The binder covers a patch of helices and neighbouring loops on a bacterial transcriptional regulator of the BlaI/MecI/CopY family. The surface mixes basic side chains with threonines, histidines and hydrophobic groups.

Target sequence: MSTTKSIKPTESELEILQVLWEKGTASVREVHEQLLKVKDAGYTTTLKLMQIMFEKGLVKRDDSIKTHIYQAAVSREKHKNICWVK

Starting design, an 85-residue minibinder: SKSFRELIEERARELIRGRVPPSVEEKLYKIMVEMSGLPEEEMKEGIELEVKEMKKYSPKTVERFREAMEELIEFKRRLRELMAQ

This is the structural model for those sequences.
């Protein structure tokens, strides 16, 4: 059973989720490169945030190859329907 | 006893302390620790990405950071091998 409540993503976390929804899966480098197109973003800032998002359950991480590959834990459509807790 | 993570953090501190200007030492240390959580190949890639963003730092500081990161990668590899027996 999935829960109907989750921790609401911050604005920065939502920006990362939007990249992941668009790409399907991505490494930290790929997310960082996409963020650089629209904002001044730091590589290790993006790295730290994606690791935190994994710990919080906002993203899933595939560790089976030499590069960590991330994807959003819920789809864009399900995100719109989630009852967030503060 | 100290964990794998604690040993990595201590080594990262040793590798950077006193080798870069004091005003940036803590920031570079924190970057090293964050990157140490990556797989080795991704750490190598991350060095080059981070170095590209270090335009404000002297070439000497950038070189010392790169060297510290390369030594940290080697240390992490050796430590992982020892713990796996």
């Amino acid at each position: 059973m999935s829960t109907t409540k989750s921790i609401k993503p911050t604005e920065s976390e939502l920006e990362i989720l939007q990249v992941l929804w668009e790409k399907g899966t991505a490494s930290v480098r790929e997310v960082h490169e996409q963020l650089l197109k629209v904002k001044d973003a730091g590589y290790t800032t993006t790295l730290k945030l994606m690791q935190i998002m994994f710990e919080k359950g906002l993203v899933k991480r595939d560790d089976s190859i030499k590069t960590h590959i991330y994807q959003a834990a819920v789809s864009r459509e399900k995100h719109k329907n989630i009852c967030w807790v503060k | 006893s100290k964990s794998f993570r604690e040993l990595i953090e201590e080594r990262a501190r040793e590798l950077i302390r006193g080798r870069v200007p004091p005003s940036v030492e803590e920031k570079l240390y924190k970057i090293m620790v964050e990157m140490s959580g990556l797989p080795e190949e991704e750490m190598k890639e991350g060095i080059e990405l981070e170095v590209k963003e270090m335009k404000k730092y002297s070439p000497k500081t950038v070189e010392r950071f790169r060297e510290a990161m390369e030594e940290l990668i080697e240390f992490k590899r050796r430590l992982r091998e020892l713990m796996a027996q």

Binding was never measured: all structures and outcomes here come from a model that predicts protein structure. Each variant is compared with its parent, the best design up to that point, and all substitutions are in the binder.

## Position 37

What does G37D do in helix 2? It is predicted to bind worse. G37 only grazes target Q51 and H68, and with aspartate the model finds no reliable placement for the binder. A charged side chain may fit poorly where glycine had none.

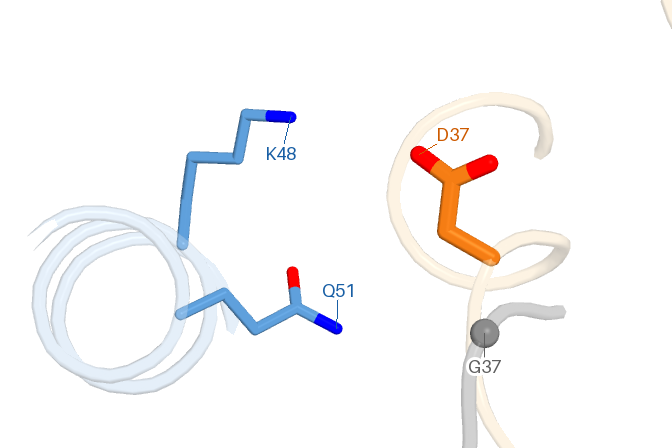
G37D near target K48 and Q51, with the old side chain gray, the new one orange and target residues blue. The close-ups each come from a single predicted structure, whose polar contacts are dashed; the description keeps to bonds found in a majority of the models.

## Position 53

How does E53R, in helix 3, fare? It is predicted to be strongly deleterious. E53 hydrogen-bonds to target H32 and the backbone of Y43, and rests against G42 and Y43. Arginine is longer and its charged tip cannot accept hydrogen bonds, which may be why the binding mode becomes uncertain.

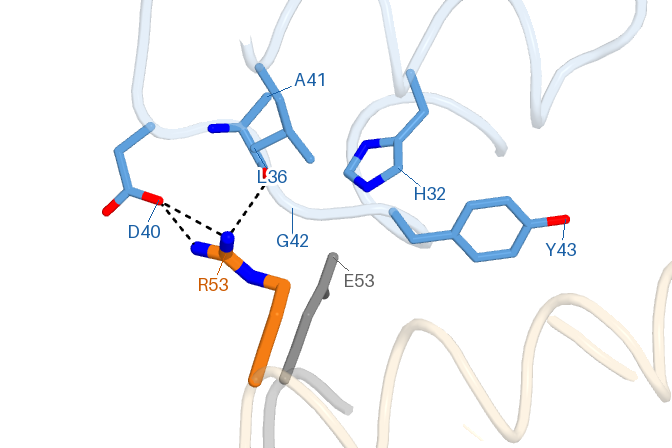
E53R with target H32, L36 and D40 to Y43.

## Position 49

What follows from L49Y in helix 3? By the model, the variant is far less likely to bind. L49 lies against target R29 and Y43, while the tyrosine variant has no dependable docking. The ring is probably too bulky for this space.

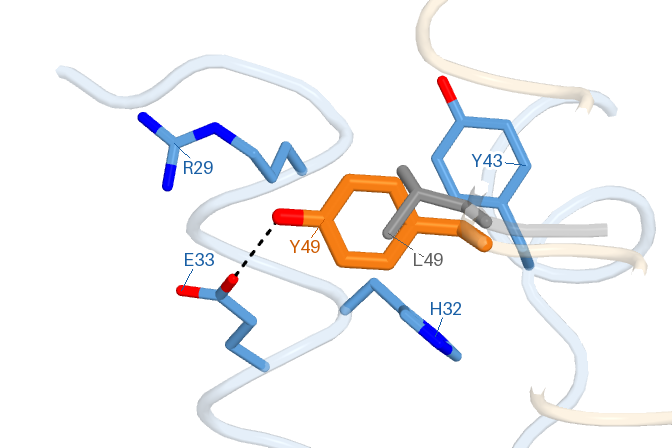
L49Y with target R29, H32, E33 and Y43.

## Position 31

What is the effect of I31D in helix 2? Predicted binding is much worse. I31 sits against target T44, and aspartate leaves the complex poorly defined. Covering a carboxylate costs it its water, a price T44 presumably cannot repay.

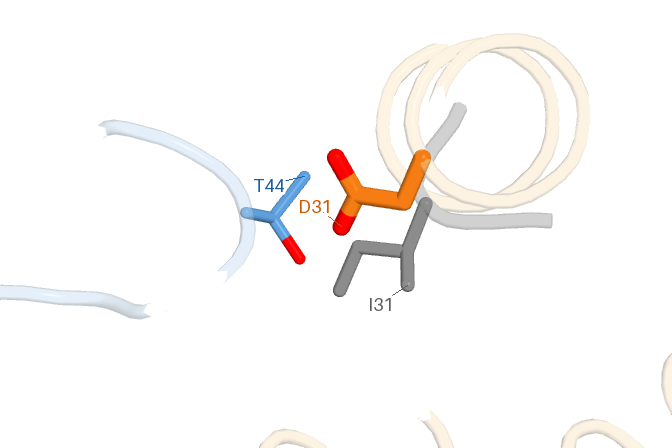
I31D beside target T44.

## Positions 31 and 42

How does the pair I31V/E42H do? It is predicted to bind far worse. In the parent, I31 meets target T44, while E42 in helix 3 touches target T67 and hydrogen-bonds to the backbone of H68. The variant cannot be placed with confidence, and neither substitution can be blamed separately.

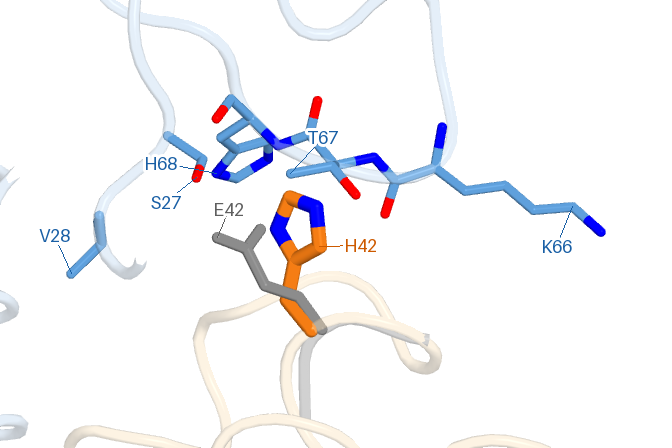
E42H near target S27, V28 and K66 to H68, with the variant laid onto the earlier design's pose.

## Position 49

What happens with L49I? The variant is predicted to bind far better and becomes the parent. Isoleucine touches target R29 and Y43 just as leucine does, so the contacts do not explain the gain. Branching closer to the backbone may give a snugger fit at the same volume.

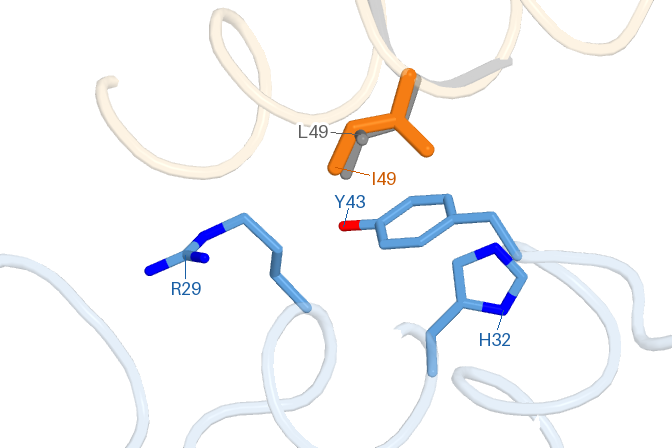
L49I with target R29, H32 and Y43.

## Positions 35 and 38

What comes of M35Y/L38Y? Together they are predicted to be highly deleterious. M35 in helix 2 covers target T44, and L38 in the following loop meets target L47. With both tyrosines, no convincing complex emerges. Crowding is plausible, though either ring could be responsible.

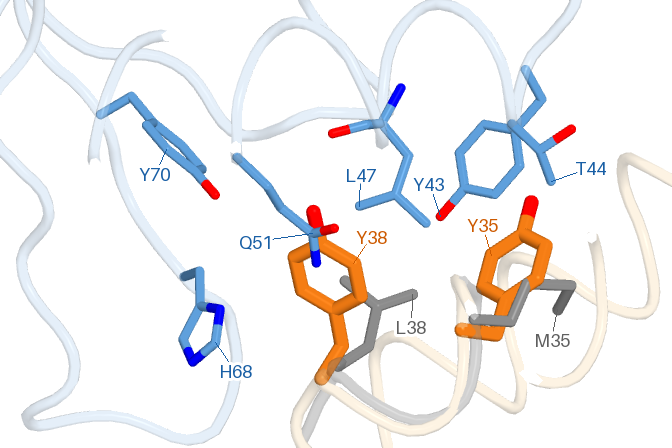
M35Y/L38Y near target Y43, T44, L47, Q51, H68 and Y70, with the variant laid onto the earlier design's pose.

## Positions 31 and 60

How does I31A/K60E compare? The model makes it more likely to bind, and both substitutions are carried forward. Alanine keeps the contact with target T44, suggesting that a methyl group suffices. Position 60, in helix 4, has no lasting target contact as lysine or glutamate. The gain cannot be assigned to either substitution alone.

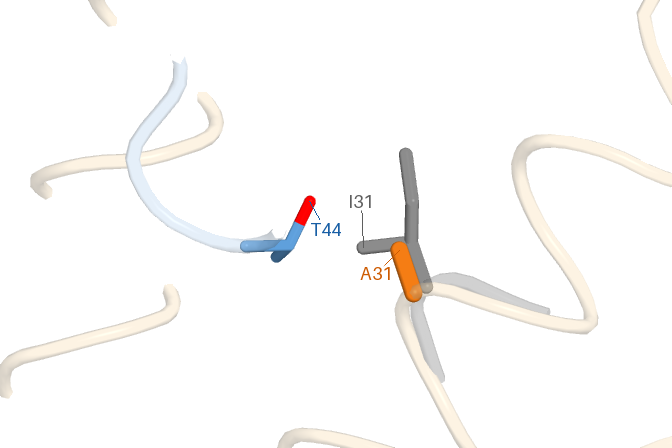
I31A beside target T44.

## Position 39

What does P39S do in the loop between helices 2 and 3? It is predicted to bind much worse. P39 nestles against target K66 and H68, whereas the serine variant has no settled position on the target. Proline offers a nonpolar ring and restrains the backbone, and both may matter.

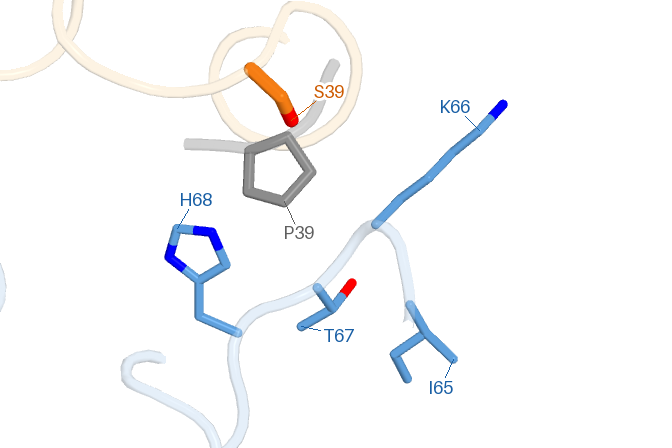
P39S with target I65 to H68.

## Position 34

What is the result of E34K in helix 2? The variant is much less likely to bind, by the model. E34 lies against target K48. Lysine keeps that contact, reaches target T44 and forms a backbone hydrogen bond to target Q51, but binder A31 loses touch with T44. A positive charge beside K48 may outweigh the added contacts.

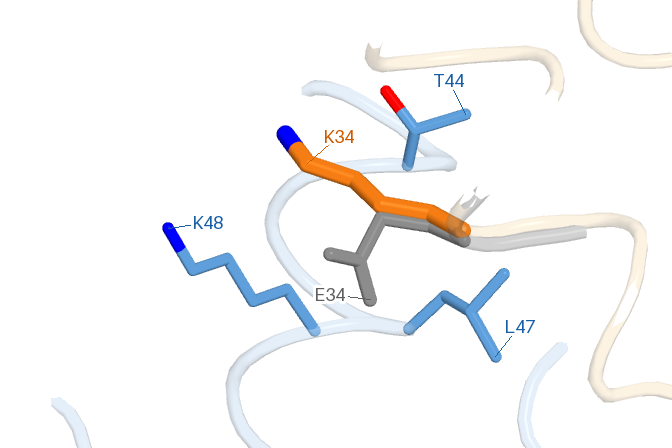
E34K with target T44, L47 and K48.

## Position 50

How does E50W fare in helix 3? The prediction is for far worse binding. E50 only brushes target Y43 and T44, and tryptophan leaves the docking unresolved. A light contact need not mean there is room for a large ring.

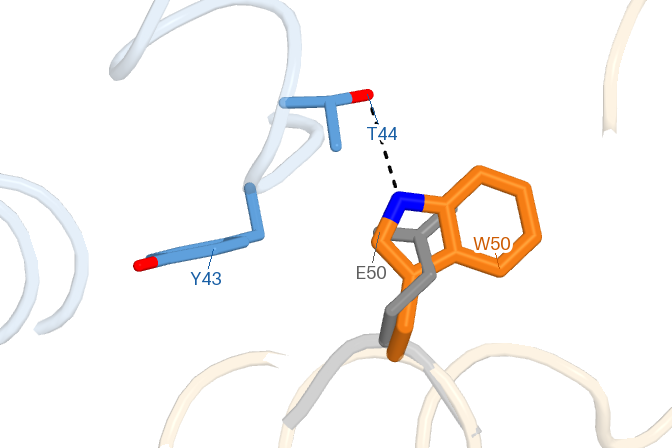
E50W with target Y43 and T44.

## Position 49

What does the reversion I49L do in this parent? It is predicted to be deleterious. Leucine again meets target R29 and Y43, and binder E53 even gains packing against target G42 and Y43. The contacts do not account for the loss, but it agrees with the earlier preference for isoleucine.

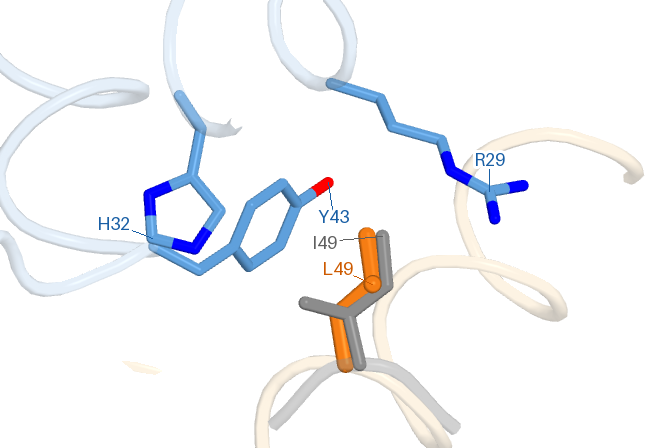
I49L with target R29, H32 and Y43.

## Position 39

What about P39Q? This variant is predicted to bind far worse. Glutamine retains proline's contacts with target K66 and H68 and adds hydrogen bonds to H68 and the backbone of I65, while binder A31 loses its contact with target T44. As with serine, the missing ring may let the loop shift, at a cost the new bonds do not offset.

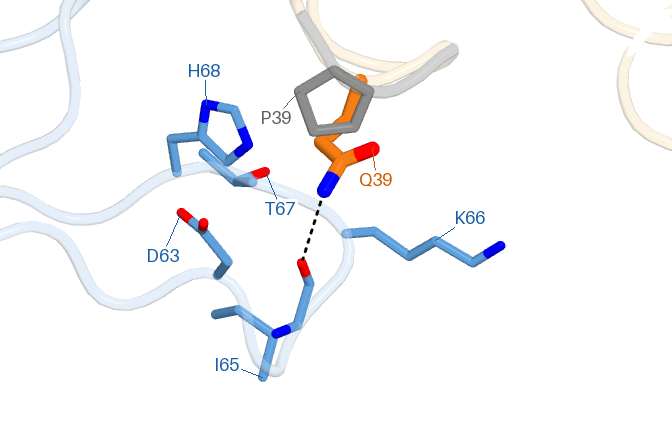
P39Q with target D63 and I65 to H68.

## Positions 31 and 39

Where does A31H/P39D lead? It is far less likely to bind, by the model. The parent's A31 meets target T44 and its P39 meets target K66 and H68, but the variant gives no trustworthy arrangement. This fits the other losses of proline, although histidine's share is unknown.

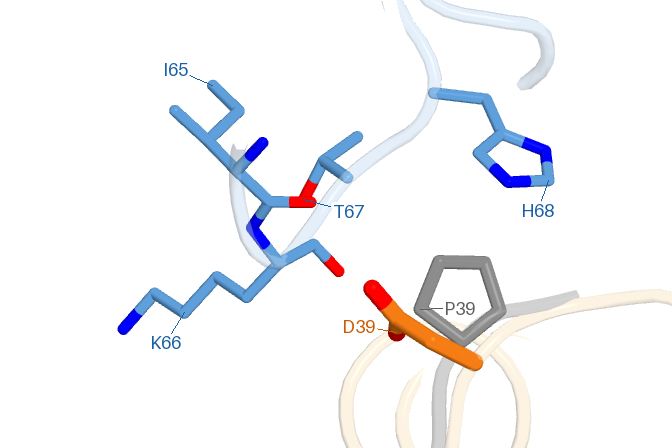
P39D near target I65 to H68, with the variant laid onto the earlier design's pose.

## Position 42

What is the effect of E42Q? It is predicted to be strongly deleterious. Glutamine preserves the contact with target T67 and the hydrogen bond to the backbone of H68, though binder E41 loses contact with target K66. Since the shape hardly changes, the negative charge probably matters, perhaps because a carboxylate is the stronger hydrogen-bond acceptor.

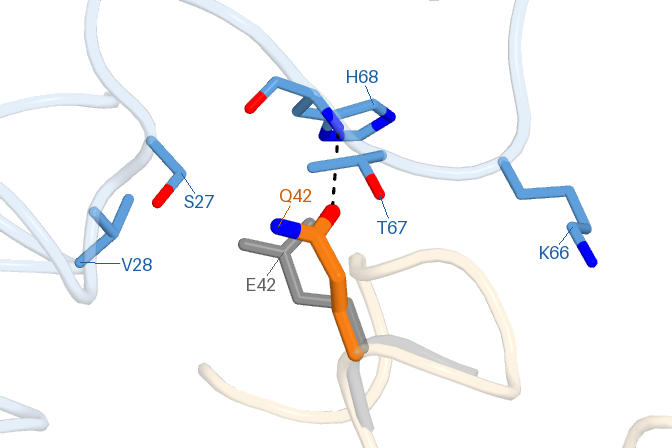
E42Q with target S27, V28 and K66 to H68.

## Position 31

How does A31S compare with the parent? It is predicted to bind worse. Alanine rests on target T44, which serine only skims. Together with the aspartate result, this suggests that the spot prefers a nonpolar group.

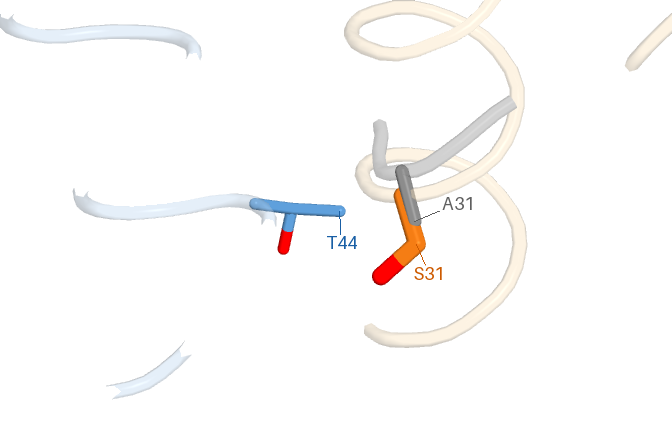
A31S beside target T44.

## Position 34

What happens with E34T? It is predicted to be beneficial, and this variant becomes the parent. Threonine keeps the contact with target K48, adds one with L47 and makes a backbone hydrogen bond to Q51. Lysine makes that bond too, so the likelier advantage is a short, uncharged side chain that fits against L47.

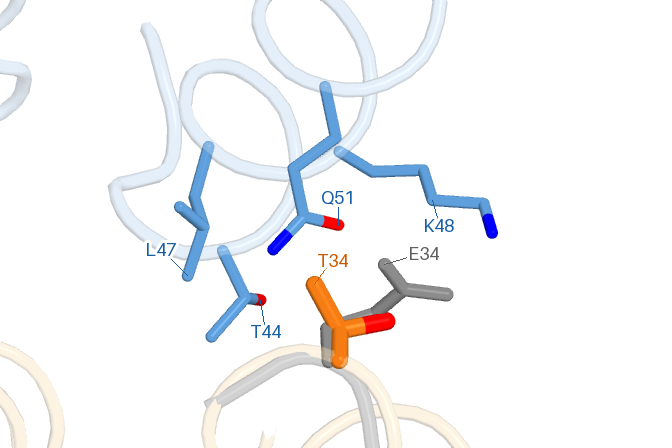
E34T with target T44, L47, K48 and Q51.

## Position 53

What does E53Q change? It is predicted to be about neutral, and the parent stays. Glutamine gives up the hydrogen bond to target H32 and the packing on Y43, but keeps the bond to the Y43 backbone and adds one to the backbone of target A41. A negative charge thus seems dispensable here, even though arginine is poorly tolerated.

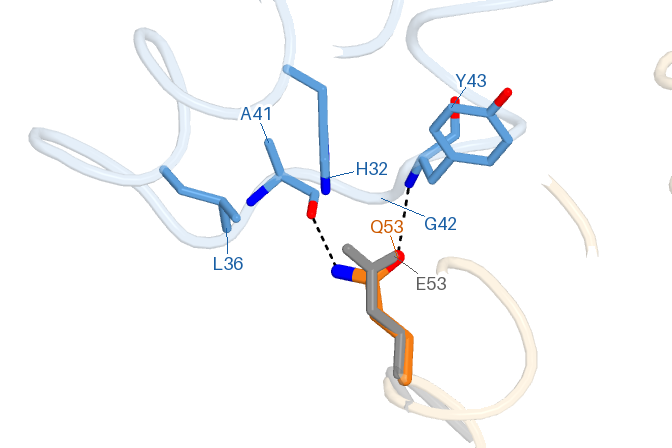
E53Q with target H32, L36 and A41 to Y43.

## What the predictions favor

The best design overall carries I31A/E34T/L49I/K60E. It is predicted to bind far better than the start, with a confidently modelled interface.

Final sequence: SKSFRELIEERARELIRGRVPPSVEEKLYKAMVTMSGLPEEEMKEGIEIEVKEMKKYSPETVERFREAMEELIEFKRRLRELMAQ

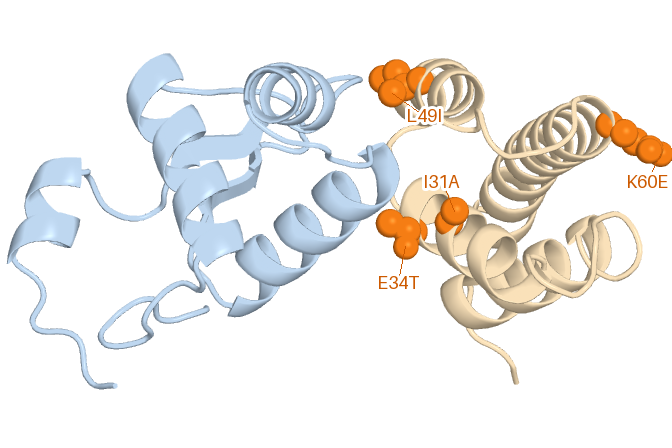
The final complex, with the target pale blue, the binder pale orange and side chains that differ from the start as orange spheres.

Along binder helix 2 and the loop after it, the predictions favor compact or aliphatic side chains against target T44, L47 and K48: alanine over serine at 31, threonine at 34, and the original M35 and L38. They also favor glycine over aspartate at 37, and proline at 39 against target K66 to H68. The benefit of E60 is never tested alone.

On binder helix 3, they favor glutamate at 42 for the backbone of target H68, isoleucine at 49 against target R29 and Y43, and glutamate or glutamine at 53 for the Y43 backbone. Binder E41 meets target K66 and binder E45 forms a salt bridge with target R29, though neither is varied.

The predictions argue against large rings at 49, at 50 or at 35 and 38 together, against lysine at 34, arginine at 53 and aspartate at 31, and against giving up the proline at 39 or the charge at 42.